# A nanobody against a Demequina helix-turn-helix regulator

The target is a helix-turn-helix transcriptional regulator from Demequina.

Target sequence: MPPRRTRPRDLGSDWPDRVVDDPAGEVARRIAVALRTATAGLSLRQVAEATGVNYTTVRDVLLGNTFGDSITISRLEIGLGVALWPADFTAAAARRRGVADDAEAP

Starting nanobody, numbered sequentially rather than by an antibody scheme: QLQLVESGGGLVQAGGSLRLSCTASGSSYYMGWFRQGPGKEREFVAVINWRSGDTYYVDSVKGRFTISRDNAKNTLYLQMNSLKSEDTAVYYCAAIRKFYDFEWSYWGKGTRVTVSS

Backbone model:
């Protein structure tokens, strides 16, 4: 049997209001908040029509029930004309990991 | 029940500016502005996340309108610059109380904005 998938909201608490310590969970949280704000003027059906993403999938991203794959995130961004991926957050997280590695190695 | 009261509408010449206000009787997750032009359906204008201050605008007003908030006064604003005749509408303040509420359930009575050429 396939293992039960961890949901983004299960990596933290009080979805989406509390920062998630796990970086992947925090990425998912930031995407959900950005998506909700960008779609505030649309119904879930209208979002699905504009993006080609099933409205159940849109709702699941917002609720933290799924991480959303690269196809889903790109279709949402293109269809809504917005950036959803938290590029500054992931770049900063990668730099902190790289700095720690550099400190250990000459 | 959350009550929303708009003010600041009026007659203004094209190219002019106007500032709308909306006082809320309670807390919200999102507050925003909608408008309904003559013979048209109500349309989204702008939204602000009340906690974070993050905003989103419909393309037709981007760069001309600024949504903002004053948390101490529980008041939402819409600064409208470079007004066009197409901006003539009744403007409605609206609110969502929870992140998961996908429908706008709280509405003001509206304030009329007329942009003359």
């Amino acid at each position: 049997m396939p293992p039960r998938r961890t949901r983004p909201r299960d990596l933290g608490s009080d979805w989406p209001d509390r920062v998630v310590d796990d970086p992947a969970g925090e990425v998912a949280r930031r995407i959900a908040v950005a998506l909700r704000t960008a779609t505030a003027g649309l119904s879930l059906r209208q979002v699905a029509e504009a993006t080609g993403v099933n409205y159940t999938t849109v709702r699941d991203v917002l609720l933290g029930n799924t991480f959303g794959d690269s196809i889903t995130i790109s279709r949402l961004e293109i269809g809504l004309g917005v950036a959803l991926w938290p590029a500054d957050f992931t770049a900063a997280a990668a730099r902190r990991r790289g700095v720690a590695d550099d400190a250990e190695a000459p | 029940q959350l009550q929303l009261v708009e003010s600041g509408g009026g007659l203004v010449q094209a190219g002019g500016s106007l500032r709308l206000s909306c006082t809320a009787s309670g807390s919200s997750y999102y507050m925003g502005w909608f408008r309904q032009g003559p013979g048209k359906e109500r349309e989204f204008v702008a939204v602000i996340n009340w906690r974070s201050g993050d905003t989103y605008y419909v393309d037709s007003v981007k760069g001309r309108f600024t949504i903002s908030r004053d948390n101490a006064k529980n008041t939402l604003y819409l600064q409208m610059n470079s007004l066009k005749s197409e901006d003539t509408a009744v403007y409605y303040c609206a609110a969502i109380r929870k992140f998961y509420d996908f429908e706008w359930s709280y509405w003001g009575k509206g304030t009329r904005v007329t942009v003359s050429s």

Every structure and binding outcome here is computed, not measured.

## The binder's CDR3 loop

Does F102M do anything to binding at all?

Result: Yes, it is predicted to weaken it. The binder's Phe102 lies against target Arg36, Leu44 and Leu62. Methionine keeps the first two but loses Leu62, so a flexible chain may cover this patch less well than a ring. The starting design remains the parent sequence, the best so far and the basis for the next candidate.

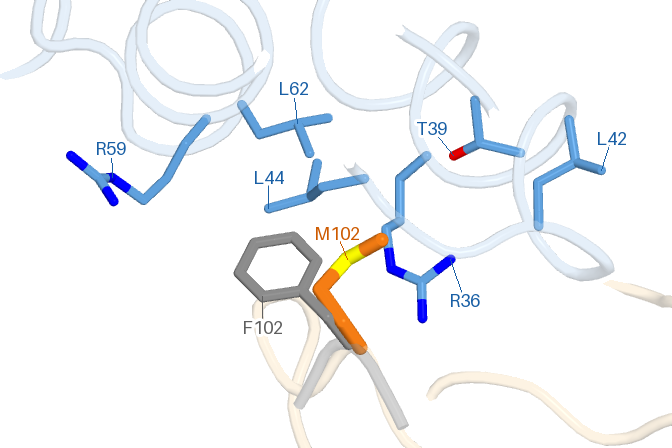
F102M near target Arg36, Leu44 and Leu62, with the old side chain gray, the new one orange and target residues blue. These views use one predicted model apiece and draw its polar contacts as dashes; the description keeps to bonds found in a majority of the models.

F99Y: keep or toss, binding-wise?

Result: Either. Predicted binding is about the same, so the parent sequence stays. The new hydroxyl hydrogen-bonds to the backbone of target Leu62, but the ring loses contact with target Ala32 and Val33. Gain and loss may cancel.

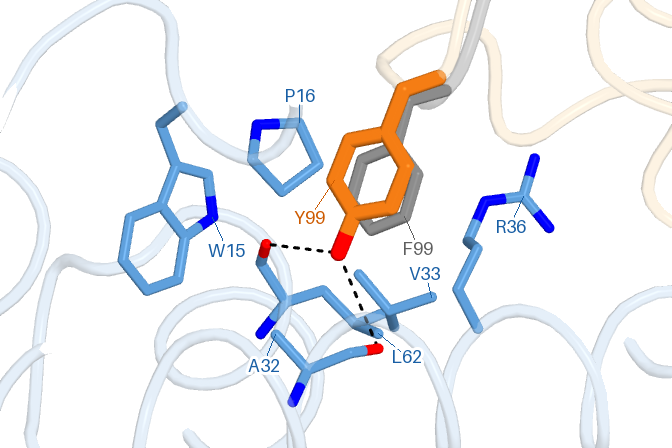
F99Y among target Pro16, Ala32, Val33, Arg36 and Leu62.

Would the nanobody bind better or worse after F102H+W104M?

Result: Worse, according to the prediction. The smaller, more polar His102 only grazes target Arg36 and Leu42. Met104 still rests on target Ala40 but lacks the ring NH with which tryptophan can bond to that residue's backbone. Either loss could be responsible.

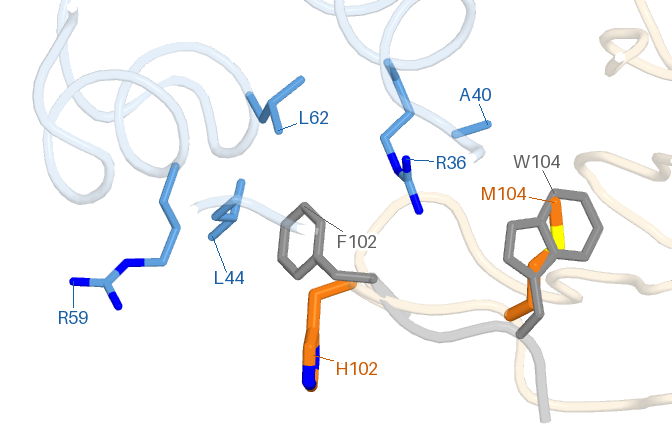
F102H+W104M beside target Arg36, Ala40, Leu44 and Leu62.

If we make Y100I+F102I, do we lose affinity?

Result: Yes, predicted affinity falls. Ile100 touches target Leu63 as tyrosine does. Ile102 keeps target Leu44 and adds a backbone hydrogen bond to Arg36, but no longer packs against Arg36 or Leu62. Hydrophobicity alone seems not to replace this pair of rings.

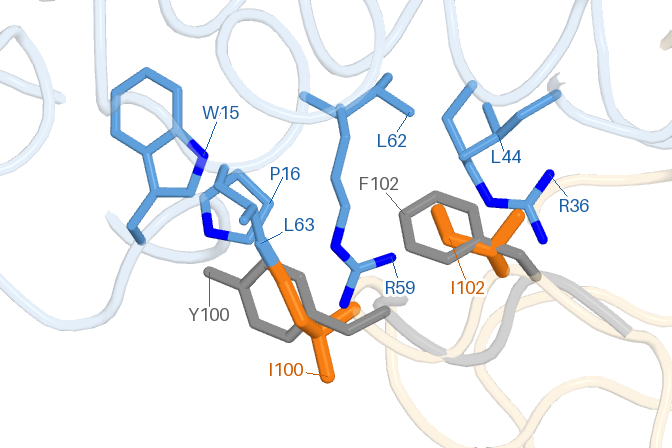
Y100I+F102I with target Arg36, Leu44, Leu62 and Leu63.

## Around target Asp17 and Thr37

Does Y29R+Y30W have any effect on binding?

Result: Yes, it weakens it in the model. Arg29 replaces tyrosine's hydrogen bond and packing at target Asp17 with a salt bridge. Trp30 still covers target Arg36 and Thr37 but loses the hydrogen bond to Thr37. The binder's Tyr56 and Trp104 also lose contacts, perhaps because the bulkier pair disturbs the fit.

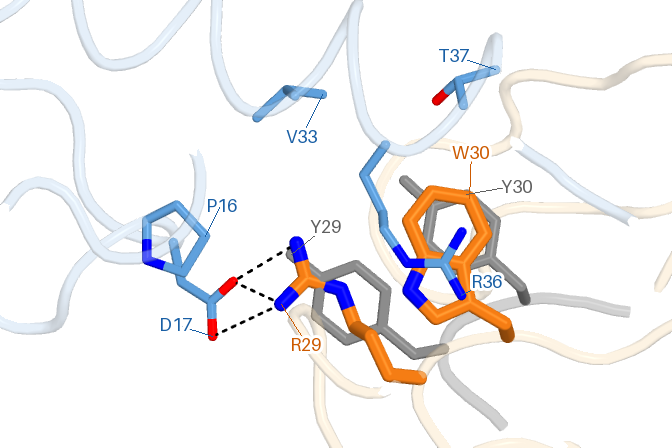
Y29R+Y30W facing target Asp17, Arg36 and Thr37.

Y30H: keep or toss?

Result: Keep; predicted binding improves, and His30 enters the parent sequence. Like tyrosine, histidine lies against target Arg36 and Thr37 and hydrogen-bonds to Thr37, so its own contacts do not explain the gain. The smaller ring may let its neighbours settle: binder Val47 reaches Thr37 and binder Tyr56 bonds to the backbone of target Leu80, although binder Tyr29 leaves target Asp17.

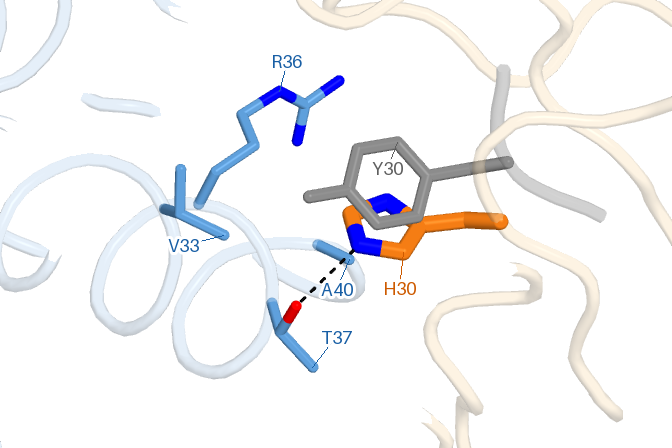
Y30H beside target Arg36 and Thr37.

## The binder's loops, from target Trp15 to Ala40

Would binding be better or worse after Y100T+W104Y?

Result: Far worse, as modelled. In this parent sequence, Tyr100 hydrogen-bonds to target Arg9 and the Trp15 backbone, and leans on Trp15 and Leu63. The short threonine merely brushes Leu63. Tyr104 preserves tryptophan's contacts with target Ala40, so position 100 is the likelier cause, though it is not tested alone.

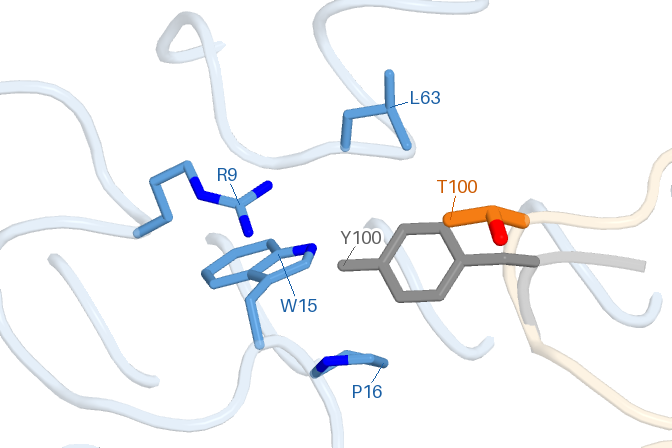
Y100T near target Arg9, Trp15, Pro16 and Leu63.

If we make Y29W+N49S, do we lose affinity?

Result: Yes, computed affinity falls sharply. Both old side chains hardly reach the target, whereas Trp29 meets target Pro16 and Val33 and bonds to Asp17, and Ser49 sits against target Thr37. Binder Tyr56 loses Thr37, but the contacts do not explain so large a drop.

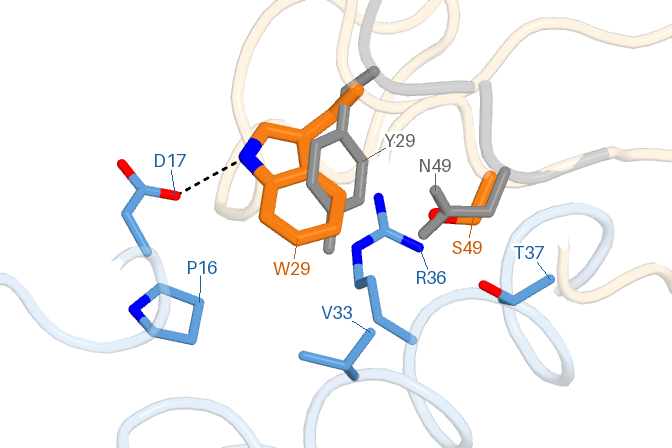
Y29W+N49S with target Pro16, Asp17, Val33 and Thr37.

Does S52T+F99Y do anything to binding?

Result: Yes, it strengthens predicted binding, and both changes carry forward. Thr52 lightly touches target Val33, where serine has no lasting contact. Tyr99 keeps phenylalanine's contacts with target Pro16, Arg36 and Leu62 and adds the bond to the Leu62 backbone. This time there is no packing on target Ala32 or Val33 to give up, which may make the hydroxyl a net gain, but Thr52 could also contribute.

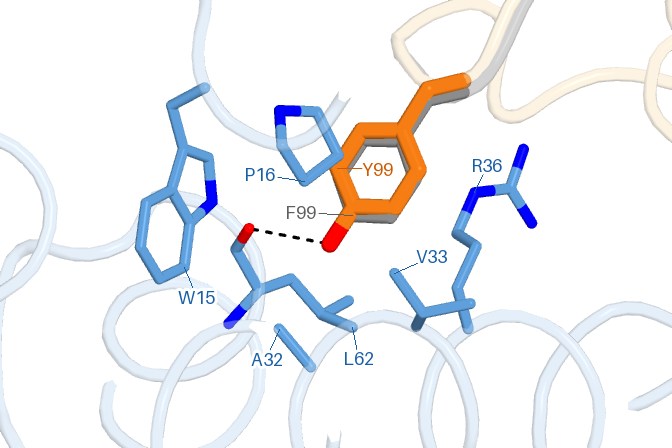
F99Y against target Pro16, Arg36 and Leu62.

Y99E+W104R: keep or toss, as far as binding goes?

Result: Toss; predicted binding is far worse. The model cannot place the nanobody reliably, so the new contacts are unknown. Charged side chains plausibly make poor substitutes for rings that cover the target's nonpolar Pro16, Leu62 and Ala40.

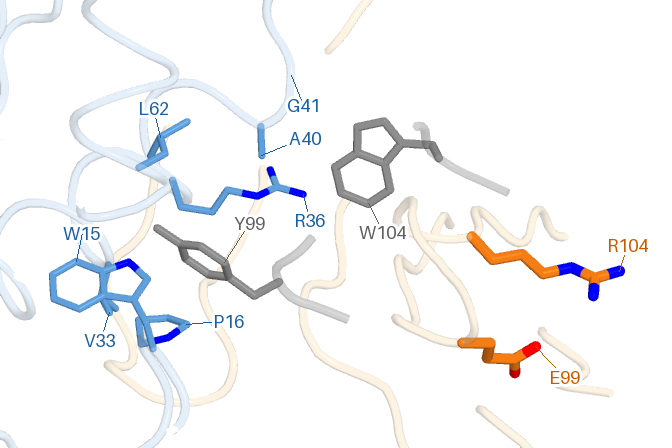
Y99E+W104R laid onto the parent sequence's pose, near target Pro16, Arg36, Ala40 and Leu62.

Would the nanobody bind better or worse after W50V+I96Q?

Result: Better, by prediction, and both changes join the parent sequence. Ile96 only skims target Arg36, while glutamine's amide can accept a hydrogen bond from it, and that bond appears. Neither tryptophan nor valine at binder position 50 holds a contact with the target, though an indirect effect remains possible.

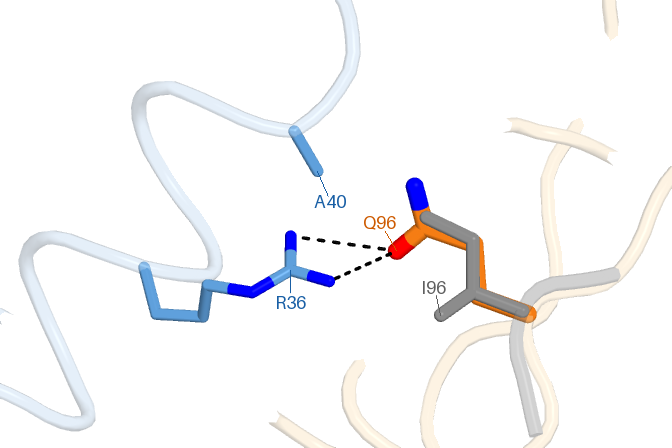
I96Q near target Arg36 and Ala40.

## Either side of the target's Arg36 helix

If we make Y56N+Y99W, do we lose affinity?

Result: Yes, modelled affinity falls steeply. Asn56 gives up tyrosine's hold on target Ala38 and Leu80 and bonds to the Ala40 backbone instead. Trp99 reaches target Trp15 but loses Val33 and the bond to Leu62. The nanobody shifts, and its His30 parts from target Thr37, suggesting that one or both tyrosines help set its position.

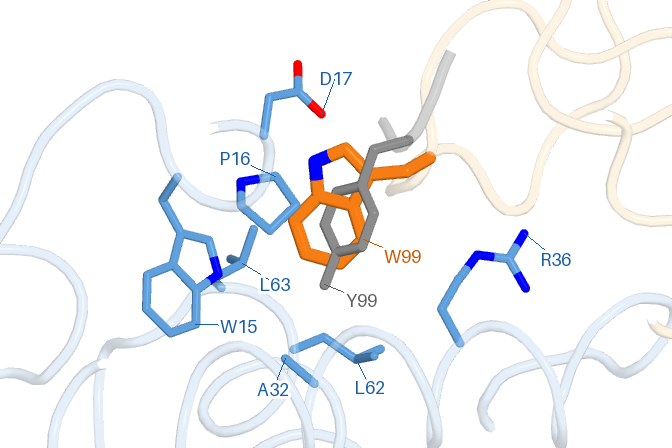
Y99W among target Trp15, Pro16, Arg36 and Leu62.

Does H30S make any difference to binding?

Result: Yes, it is predicted to weaken it. Serine seems too short for histidine's job: it scarcely reaches target Arg36 and loses Thr37. Binder Asn49, which in this parent sequence also touches and hydrogen-bonds to Thr37, lets go too.

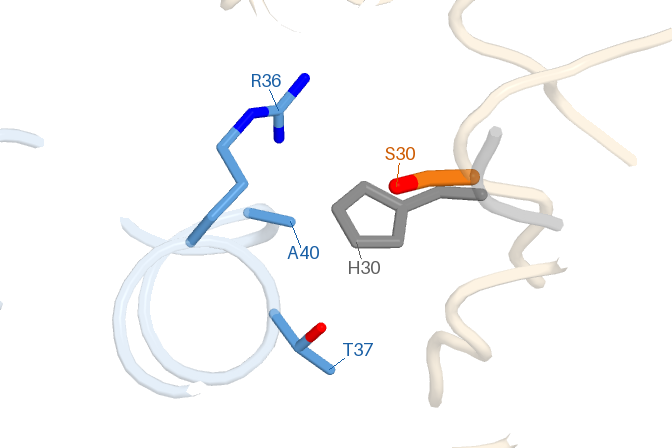
H30S beside target Arg36, Thr37 and Ala40.

Y99M: keep or toss?

Result: Toss; computed binding worsens greatly. Methionine retains target Pro16, Val33 and Arg36 and even adds Ala32, but loses both the packing and the hydrogen bond at target Leu62. This single change suggests that a ring spanning from Arg36 to Leu62 matters a great deal.

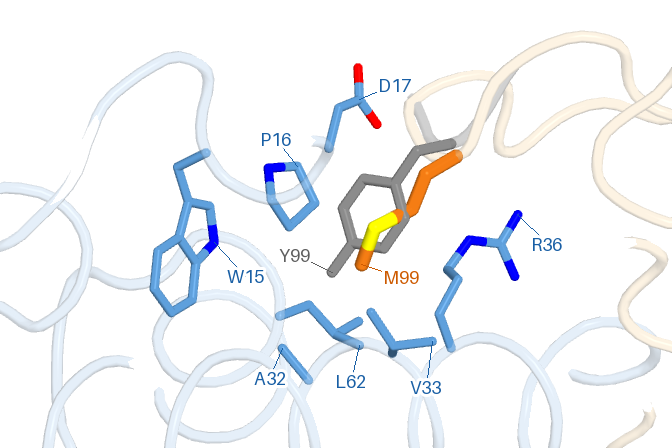
Y99M with target Pro16, Ala32, Val33, Arg36 and Leu62.

Would binding be better or worse after H30E+R51H?

Result: Far worse in the prediction, which yields no dependable arrangement of the complex. The candidate removes the His30 ring from target Arg36 and Thr37, along with the arginine that forms a salt bridge to target Asp17. Histidine, mostly uncharged, is unlikely to replace that bridge, but the two effects cannot be separated.

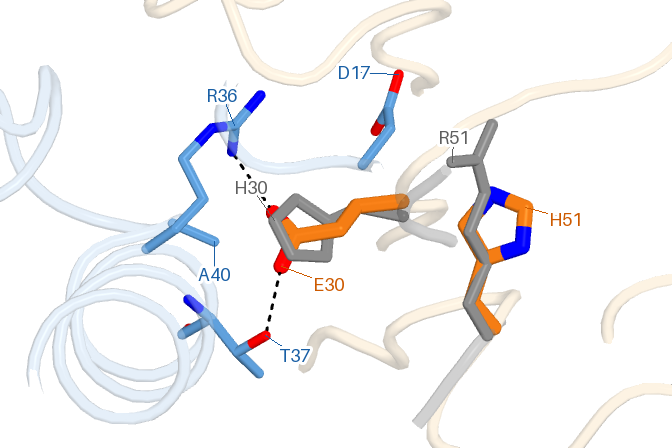
H30E+R51H near target Asp17, Arg36 and Thr37.

If we make H30Y, do we lose affinity?

Result: Yes, expected affinity falls. Tyrosine keeps histidine's contacts and adds a hydrogen bond to the backbone of target Thr37, yet binder Asn49 loses its hold on that threonine. The longer side chain may gain its bond at its neighbour's expense.

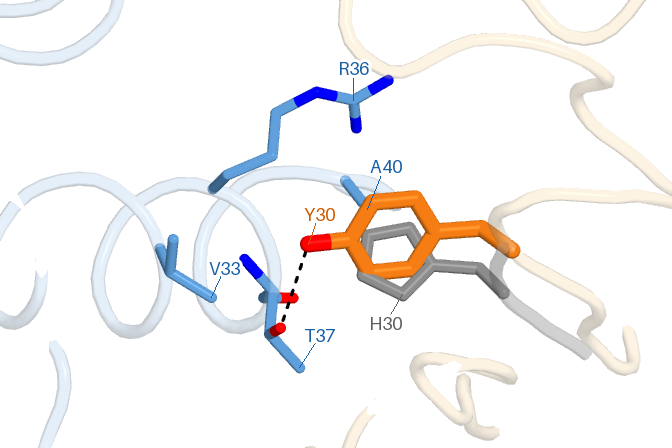
H30Y facing target Val33, Arg36 and Thr37.

Does H30Y+Y99F do anything to binding at all?

Result: Yes, it greatly weakens predicted binding. Tyr30 keeps histidine's contacts, but binder Asn49 again loses target Thr37. Phe99 gains target Ala32 and forfeits the bond to the Leu62 backbone. The drop exceeds that of H30Y alone, suggesting that the Tyr99 hydroxyl matters here, although it makes little difference in the starting design.

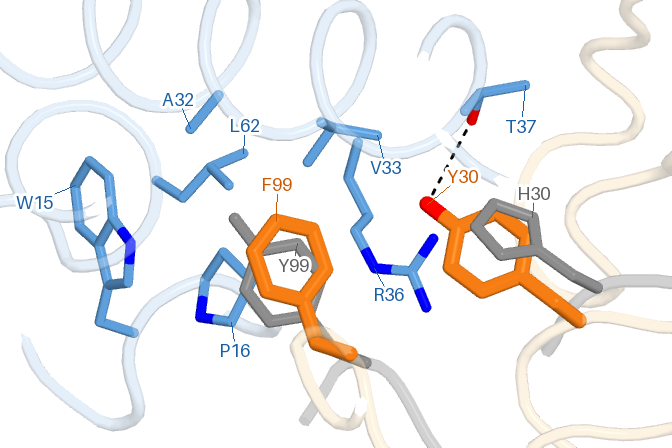
H30Y+Y99F with target Ala32, Arg36, Thr37 and Leu62.

## The whole interface

The best design carries Y30H+W50V+S52T+I96Q+F99Y. It is predicted to bind far better than the starting nanobody, with a confidently modelled interface.

Final sequence: QLQLVESGGGLVQAGGSLRLSCTASGSSYHMGWFRQGPGKEREFVAVINVRTGDTYYVDSVKGRFTISRDNAKNTLYLQMNSLKSEDTAVYYCAAQRKYYDFEWSYWGKGTRVTVSS

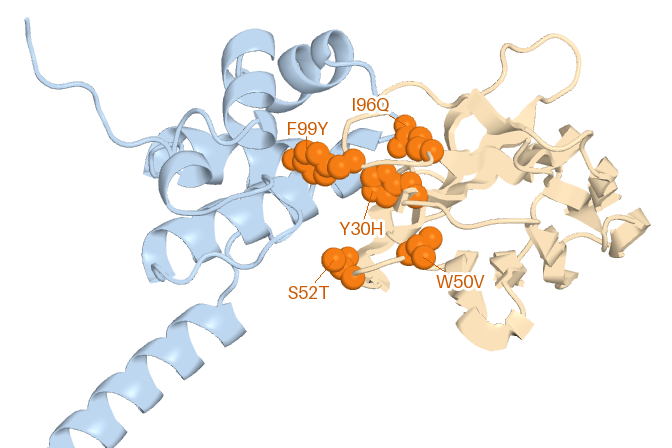
The final complex, with the target pale blue, the binder pale orange and side chains that differ from the start as orange spheres.

So what does this target want? The predictions favor a binder that surrounds target Arg36 and Thr37 with rings and uncharged hydrogen-bonding groups. At binder position 30, compact histidine does better than tyrosine or serine, sharing Thr37 with binder Asn49. At position 99 they favor tyrosine, whose ring lies on target Pro16 and Arg36 while its hydroxyl reaches the Leu62 backbone. Binder Gln96 adds a bond to Arg36, though its benefit is seen only together with Val50.

Around this centre, the favored binder keeps Tyr56 on target Ala38 and Leu80, Tyr100 by target Trp15 and Leu63, Phe102 on target Arg36, Trp104 on target Ala40, and Arg51 paired with target Asp17. Except for Phe102, the evidence for these comes from paired changes.

The predictions argue against trading these rings for short, flexible or charged side chains, and against adding bulk or a hydrogen bond where it costs neighbouring residues their contacts.